User: What is the target?

Advisor: It is a RelE/StbE family mRNA interferase, the toxin of a type II toxin-antitoxin system, from an unclassified Elusimicrobiota bacterium.

User: Here is the target sequence: MRRIEKTSVFTKDLEHLSENIQKEAWEVVSILRDNIFDKQLEIKKLEGYKKIWRVTIKKDYRLIYTFDKECIYLLRIKHRKDIYRTQIS

And the starting minibinder: MVELKDGKQKVTISRDENGDYEIVLKSKGKLILIGMPNDAEQLKRYEETLKVLREEGFSEKIINEFIEWYKSLQ

The two are predicted to dock like this:
Amino acid sequence: MRRIEKTSVFTKDLEHLSENIQKEAWEVVSILRDNIFDKQLEIKKLEGYKKIWRVTIKKDYRLIYTFDKECIYLLRIKHRKDIYRTQIS
Amino acid sequence: MVELKDGKQKVTISRDENGDYEIVLKSKGKLILIGMPNDAEQLKRYEETLKVLREEGFSEKIINEFIEWYKSLQ
Repeated sequence: MRRIEKTSVFTKDLEHLSENIQKEAWEVVSILRDNIFDKQLEIKKLEGYKKIWRVTIKKDYRLIYTFDKECIYLLRIKHRKDIYRTQIS
Repeated sequence: MVELKDGKQKVTISRDENGDYEIVLKSKGKLILIGMPNDAEQLKRYEETLKVLREEGFSEKIINEFIEWYKSLQ
């Protein structure tokens, strides 16, 4: 299973969300650790060269991440309507 | 999915599960994500996206193509 790493920016994003959404986010991350391409998740590749992906949390939230063989890197998490001018890298 | 490209600059526009547009701006190794709701805020987000495109130095080719894309929605 891959390790989980997160940035200070991701931590700050997450802390602004309700405890229920934070719990749901960690449940989705746990599923990604088991199977990075789990078919029950709503996963989308945002950018192929830098391998940026996003997954949906409870319909309205987006968790943005990248990964390699050893690790999942959590980059951003926001409500879909709060995503404006969101720098990923 | 719509892709606007000029050299190493790229704008990708796609729809999400809610019918809103997800816009990815790529320039100079920088990636910016903008959500454009399919609701009353759409025009505001379009104008904000244009501002970001100009401030981030996207080419006039990409900016004009983005404008034409938005017109095609109307």

Where do they meet?

Advisor: The binder's fourth strand pairs with the target's backbone around Ile83 to Ile88, beside hydrophobic Leu46 and Ile52. Acidic binder residues face the target's Lys44, Arg54, Arg62 and Arg80. All structures and binding changes here are computed, and none is confirmed by measurement. Each candidate is compared with the parent, the best design so far.

User: What happens with tyrosine in place of the binder's Lys26, which forms a salt bridge with target Glu47, and alanine in place of Gly29, whose backbone hydrogen-bonds to target Lys50?

Advisor: Predicted binding is essentially unchanged, so the parent stays. Tyr26 rests against target Tyr49, while Ala29 keeps the Lys50 bond and adds Ser89. The new contacts may simply offset the lost bridge.

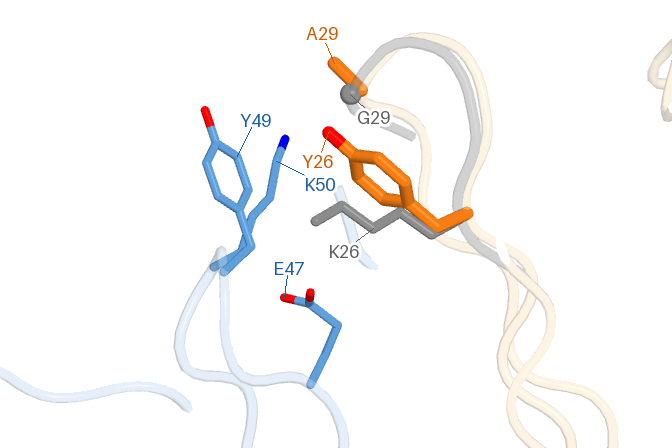
Tyrosine at 26 and alanine at 29 near Glu47, Tyr49 and Lys50, with old side chains gray, new ones orange and target residues blue. Dashes in these pictures mark polar contacts in a single prediction; a bond that most other predictions lack is treated as absent in the text.

User: And arginine in place of Lys10, which grazes target Glu47, with serine in place of Asn18, a loop residue against target Arg80?

Advisor: By the model, this candidate is about as likely to bind, and it is not kept. Arg10 finds no steady partner. Ser18 hydrogen-bonds to target Arg62, but binder Lys26 loses its salt bridge, perhaps an even trade.

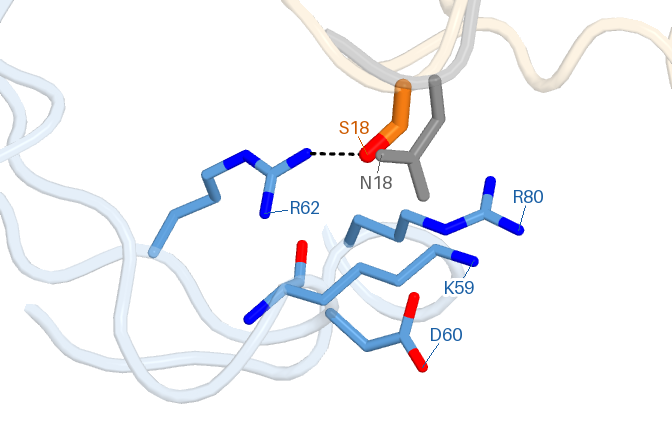
Serine in place of Asn18, near target Arg62 and Arg80.

User: Suppose tyrosine in place of Lys26, the partner of target Glu47, comes with tyrosine in place of Gly35, which pairs with target Ile83's backbone?

Advisor: Predicted binding is far stronger, and this becomes the parent. The pose shifts: Tyr26 meets target Ile88, and binder Gly29 bonds to the target's Gln87 to Ser89. Tyr35 lies against target Arg62 and Arg80 and hydrogen-bonds to Arg62. Aromatic rings suit arginine's flat, charged end, so Tyr35 is a plausible contributor, though neither change is tested alone.

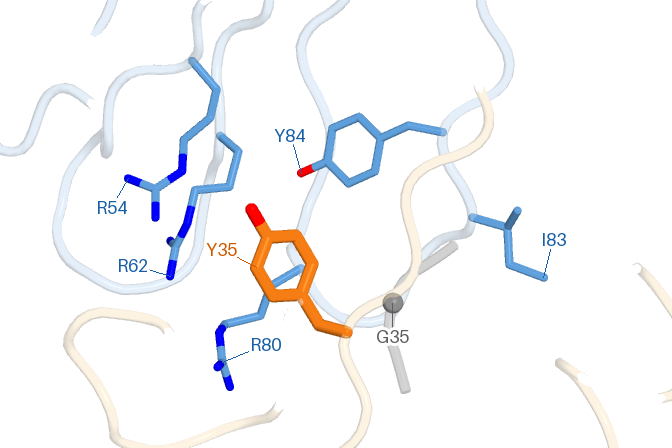
Tyrosine in place of Gly35, among target Arg62, Arg80 and Tyr84.

User: What about tryptophan in place of Asp16 and glutamine in place of Tyr35? Both old residues contact target Arg62 and Arg80, the aspartate through salt bridges.

Advisor: The candidate is much less likely to bind, by the model, and is dropped. No reliable arrangement emerges, so its contacts are unknown. Removing both a charge and a ring from those arginines may be the cause.

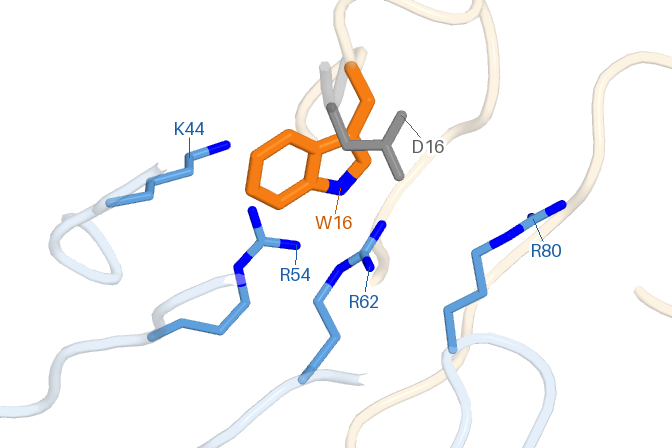
Tryptophan in place of Asp16, near target Arg54, Arg62 and Arg80.

User: In the fourth strand, how about threonine in place of Leu31 and methionine in place of Leu33? Leu31 nestles among target Leu46, Ile52 and Ile88, and Leu33 pairs with Tyr84.

Advisor: Together they are predicted to destabilize the complex, so the parent stays. Met33 reaches target Leu46, Ile83 and Ile88, but Thr31 loses Leu46 and Ile52, and the backbone pairing changes partners. A small polar residue probably fills that hydrophobic patch poorly, though either change could be responsible.

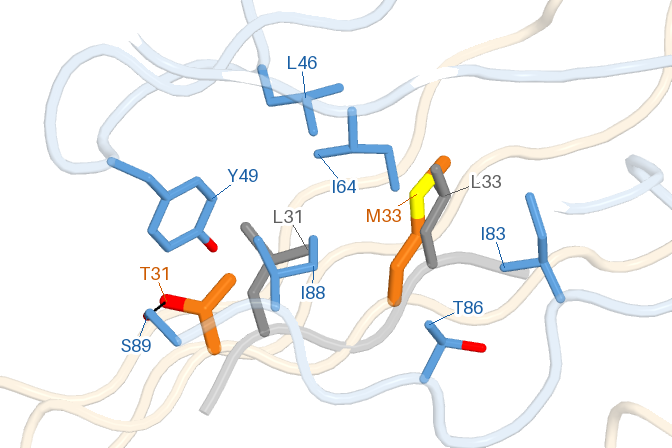
Threonine at 31 and methionine at 33, near target Leu46, Ile83 and Ile88.

User: And methionine in place of Val24, which brushes target Leu46, plus glutamine in place of Lys30, in light contact with target Thr86 and Gln87?

Advisor: Predicted binding is weaker, and neither is kept. Gln30 remains peripheral. Met24 settles against Leu46 while binder Leu31 loses that contact, so the longer side chain may displace its neighbour.

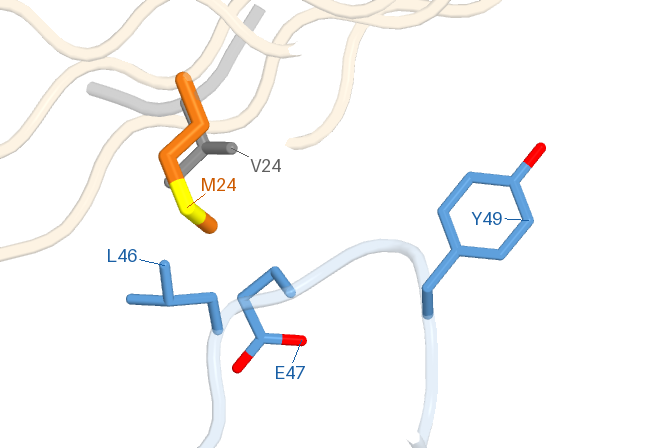
Methionine in place of Val24, beside target Leu46.

User: What does aspartate in place of Glu22 do? The glutamate forms salt bridges with target Lys44 and Arg54.

Advisor: It is predicted to destabilize the complex and is dropped. Asp22 holds Arg54 but loses Lys44, and the salt bridges from binder Asp16 to Arg62 and Glu17 to Arg54 disappear. The charge is the same, so the shorter reach is the likely problem.

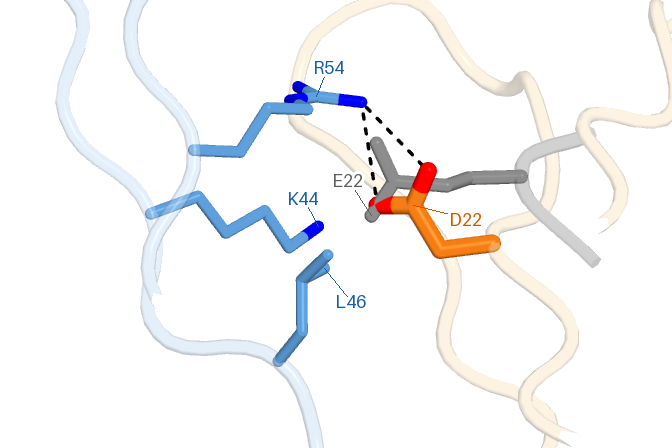
Aspartate in place of Glu22, facing target Lys44 and Arg54.

User: What about proline in place of Leu31, which contacts target Leu46, Ile52 and Ile88 and pairs with Thr86's backbone?

Advisor: Predicted binding is far weaker, so leucine stays. Of those partners, Pro31 keeps only Ile88. Proline lacks a backbone NH for strand pairing and, like threonine, probably cannot fill the space leucine occupies.

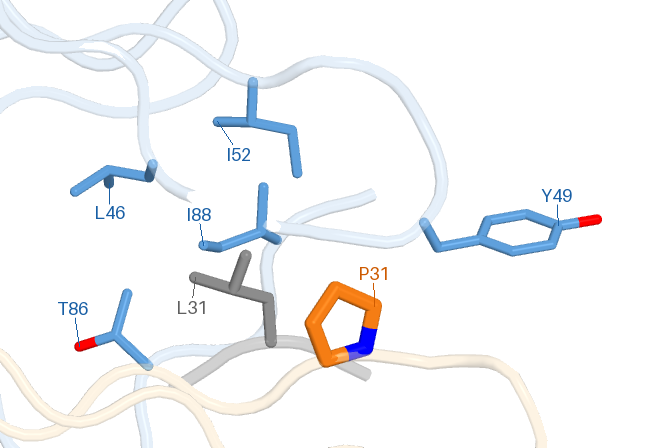
Proline in place of Leu31, near target Leu46, Ile52 and Ile88.

User: And valine in place of Asp20, a third-strand residue with a salt bridge to target Arg80?

Advisor: This candidate is more likely to bind, by the model, and becomes the parent. Val20 only grazes Arg80, so the contacts do not explain the gain. Valine's preference for strands may help the binder hold its shape.

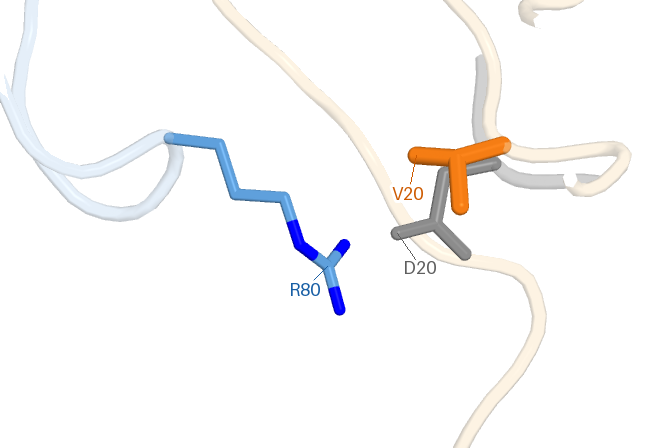
Valine in place of Asp20, beside target Arg80.

User: How about tyrosine in place of Asp16, which bridges to target Arg62, and aspartate in place of Tyr35, which lies against target Arg62, Arg80 and Tyr84?

Advisor: The swap is predicted to destabilize the complex severely and is discarded. Asp35 forms a salt bridge with Arg62 but loses Tyr84, while Tyr16 rests on target Lys44. Binder Glu17 also loses its Arg54 bridge. The acid and the ring apparently cannot trade places.

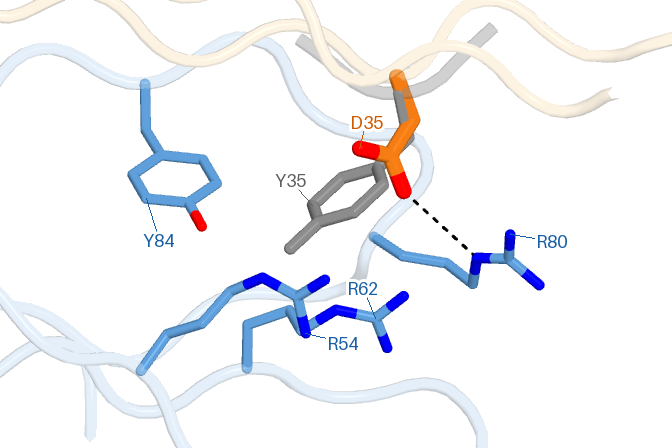
Aspartate in place of Tyr35, near target Arg62, Arg80 and Tyr84.

User: What of glutamate in place of Arg15 and threonine in place of Val24? The old residues lightly touch target Lys44 and Leu46, respectively.

Advisor: Predicted binding is much weaker, and the parent stays. Both new residues make only slight contact, Glu15 with Lys44 and Thr24 with target Glu47, which explains little. Binder Ser14 loses its hydrogen bond to Lys44, so the effect may be indirect.

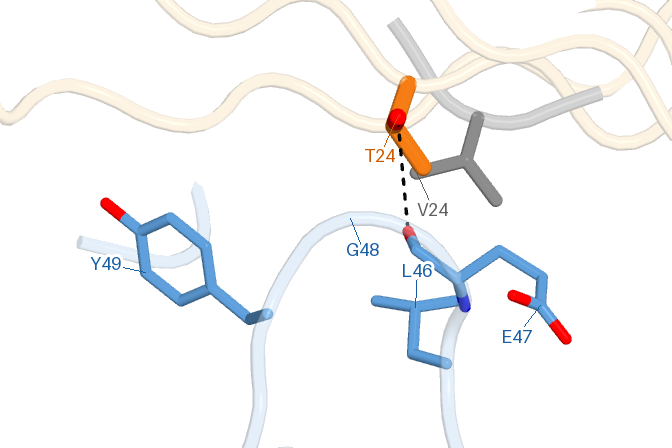
Threonine in place of Val24, near target Leu46 and Glu47.

User: And serine in place of Asn18, now grazing target Arg62, with alanine in place of Gly29, whose backbone bonds to the target's Gln87, Ile88 and Ser89?

Advisor: The pair is predicted to stabilize the complex, giving a new parent. Ser18 hydrogen-bonds to target Arg80, and binder Asp16 regains its bridge there. Ala29 keeps Gln87 and Ile88 and may stiffen its loop. Each change appeared earlier in a neutral pair, so context seems to matter, and neither can take sole credit.

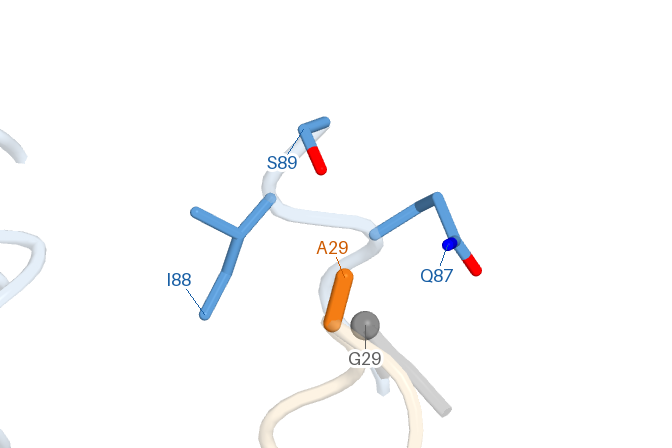
Alanine in place of Gly29, beside target Gln87, Ile88 and Ser89.

User: What happens with glutamate in place of Val20, which just reaches target Arg80?

Advisor: By the model, the candidate is far less likely to bind, so valine stays. Glu20 makes a salt bridge with Arg80, but the pose shifts, breaking the bridges from binder Asp16 to Arg80 and Lys10 to target Glu47. Engaging Arg80 from here may cost better contacts elsewhere.

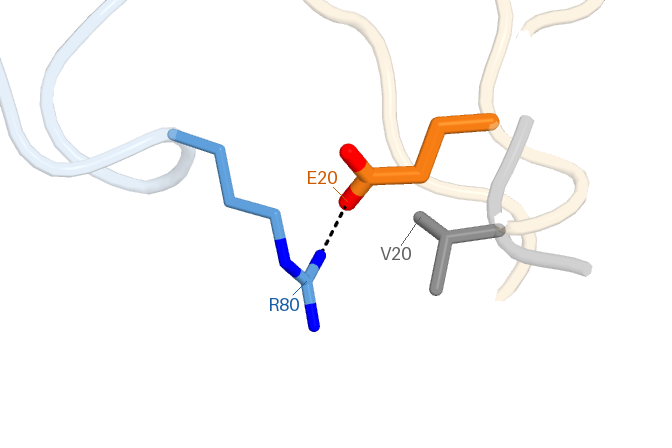
Glutamate in place of Val20, beside target Arg80.

User: And alanine in place of Ile34, which sits against target Ile83?

Advisor: Predicted binding weakens, and the change is dropped. Ala34 hardly reaches Ile83, which suggests that the larger side chain supplies useful hydrophobic contact.

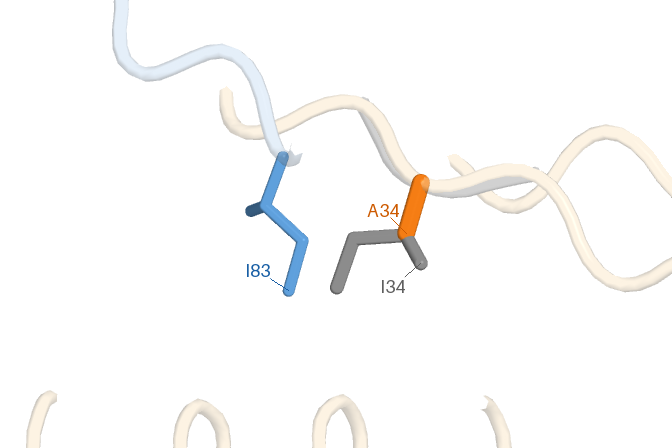
Alanine in place of Ile34, beside target Ile83.

User: What about leucine in place of Val20, at the edge of target Arg80?

Advisor: It is predicted to destabilize the complex greatly and is not kept. Leu20 presses against Arg80, the pose shifts, and the same bridges break as with glutamate. Aspartate, glutamate and leucine all engage Arg80 more closely than valine and all fare worse, so a compact, undemanding residue seems to suit this position.

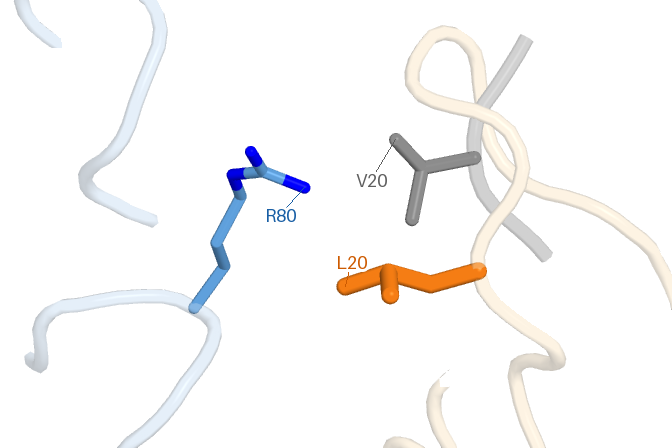
Leucine in place of Val20, beside target Arg80.

User: And lysine in place of Glu17? That loop glutamate bridges to target Arg54 but sits close to the like charge of target Glu42.

Advisor: Predicted binding is far weaker, so glutamate stays. Lys17 forms a salt bridge with Glu42 but gives up Arg54. That bridge probably matters more than the local repulsion, and a positive charge is a poor match for this largely basic surface.

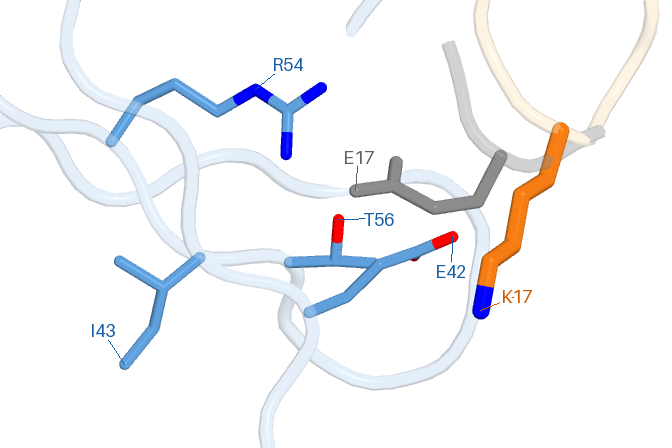
Lysine in place of Glu17, near target Glu42 and Arg54.

User: What does glutamate in place of Asp16 do, given the aspartate's salt bridges with target Arg62 and Arg80?

Advisor: The candidate is much less likely to bind, by the model, and is set aside. Glu16 keeps both bridges and adds target Arg54, so its own contacts do not explain this. Binder Lys10 loses target Glu47 and Glu17 moves off Glu42, hinting that the extra length disturbs the fit.

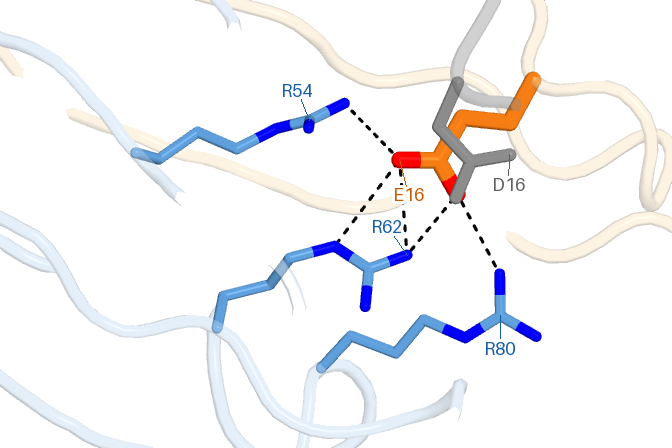
Glutamate in place of Asp16, among target Arg54, Arg62 and Arg80.

User: How about proline in place of Ser14, which hydrogen-bonds to target Lys44, and leucine in place of Lys30, which skims the target's Thr86 to Ile88?

Advisor: Predicted binding is far weaker, and the parent stays. The model cannot place this candidate with confidence. Proline removes the hydroxyl and could distort the second strand, but its effect cannot be separated from the leucine's.

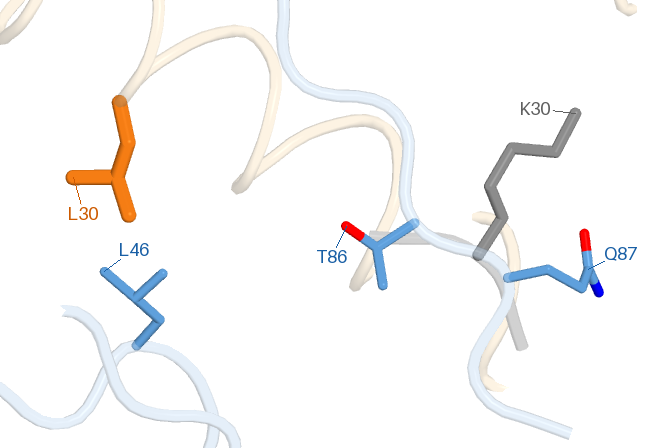
Leucine in place of Lys30, laid onto the parent's pose near target Thr86 and Gln87.

User: And serine in place of Glu22, which bridges to target Lys44 and Arg54, with valine in place of Leu31, which contacts target Leu46, Glu47, Ile52 and Ile88?

Advisor: These are predicted to destabilize the complex sharply and are dropped. No dependable structure emerges. Both shorten side chains at positions where shorter residues have already fared badly, so both may contribute.

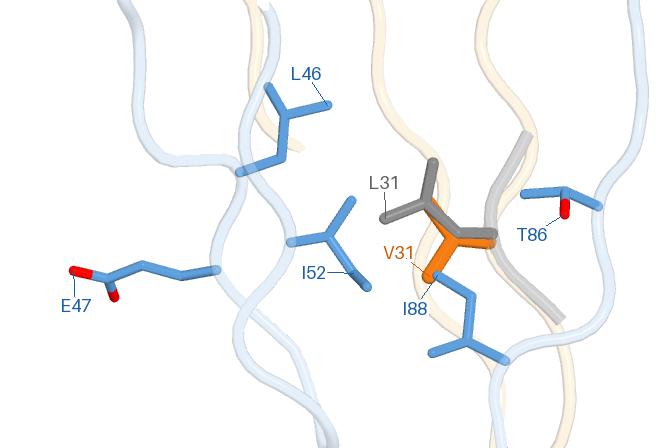
Valine in place of Leu31, near target Leu46, Ile52 and Ile88.

User: Which design is best overall?

Advisor: The parent carrying Ser18, Val20, Tyr26, Ala29 and Tyr35: MVELKDGKQKVTISRDESGVYEIVLYSKAKLILIYMPNDAEQLKRYEETLKVLREEGFSEKIINEFIEWYKSLQ

Its predicted binding is far stronger than the starting design's, and the model is confident in its interface.

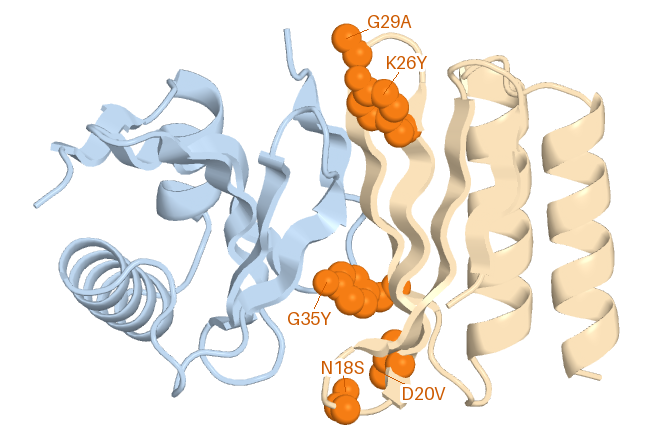
The final complex, with the target pale blue, the binder pale orange and side chains that differ from the start as orange spheres.

User: What does this target want from a binder?

Advisor: The predictions favor a strand paired with the target's Tyr84 to Ile88 stretch, with binder Leu31 filling the patch of Leu46, Ile52 and Ile88, and Ile34 covering Ile83. On the basic surface they favor acids of particular lengths: binder Asp16 for Arg62 and Arg80, Glu17 for Arg54, and Glu22 for Lys44 and Arg54. With support only from paired changes, they also favor binder Tyr35 against the arginines, Tyr26 by Ile88, and small Ser18 and Ala29 in the loops.

They disfavor shrinking binder residues 22, 31 or 34, lengthening 16, reversing the charge at 17, and putting proline in the pairing strand. At 20, compact valine is preferred to acidic or longer side chains. An added salt bridge is no assurance of stronger predicted binding, particularly when neighbouring contacts are lost.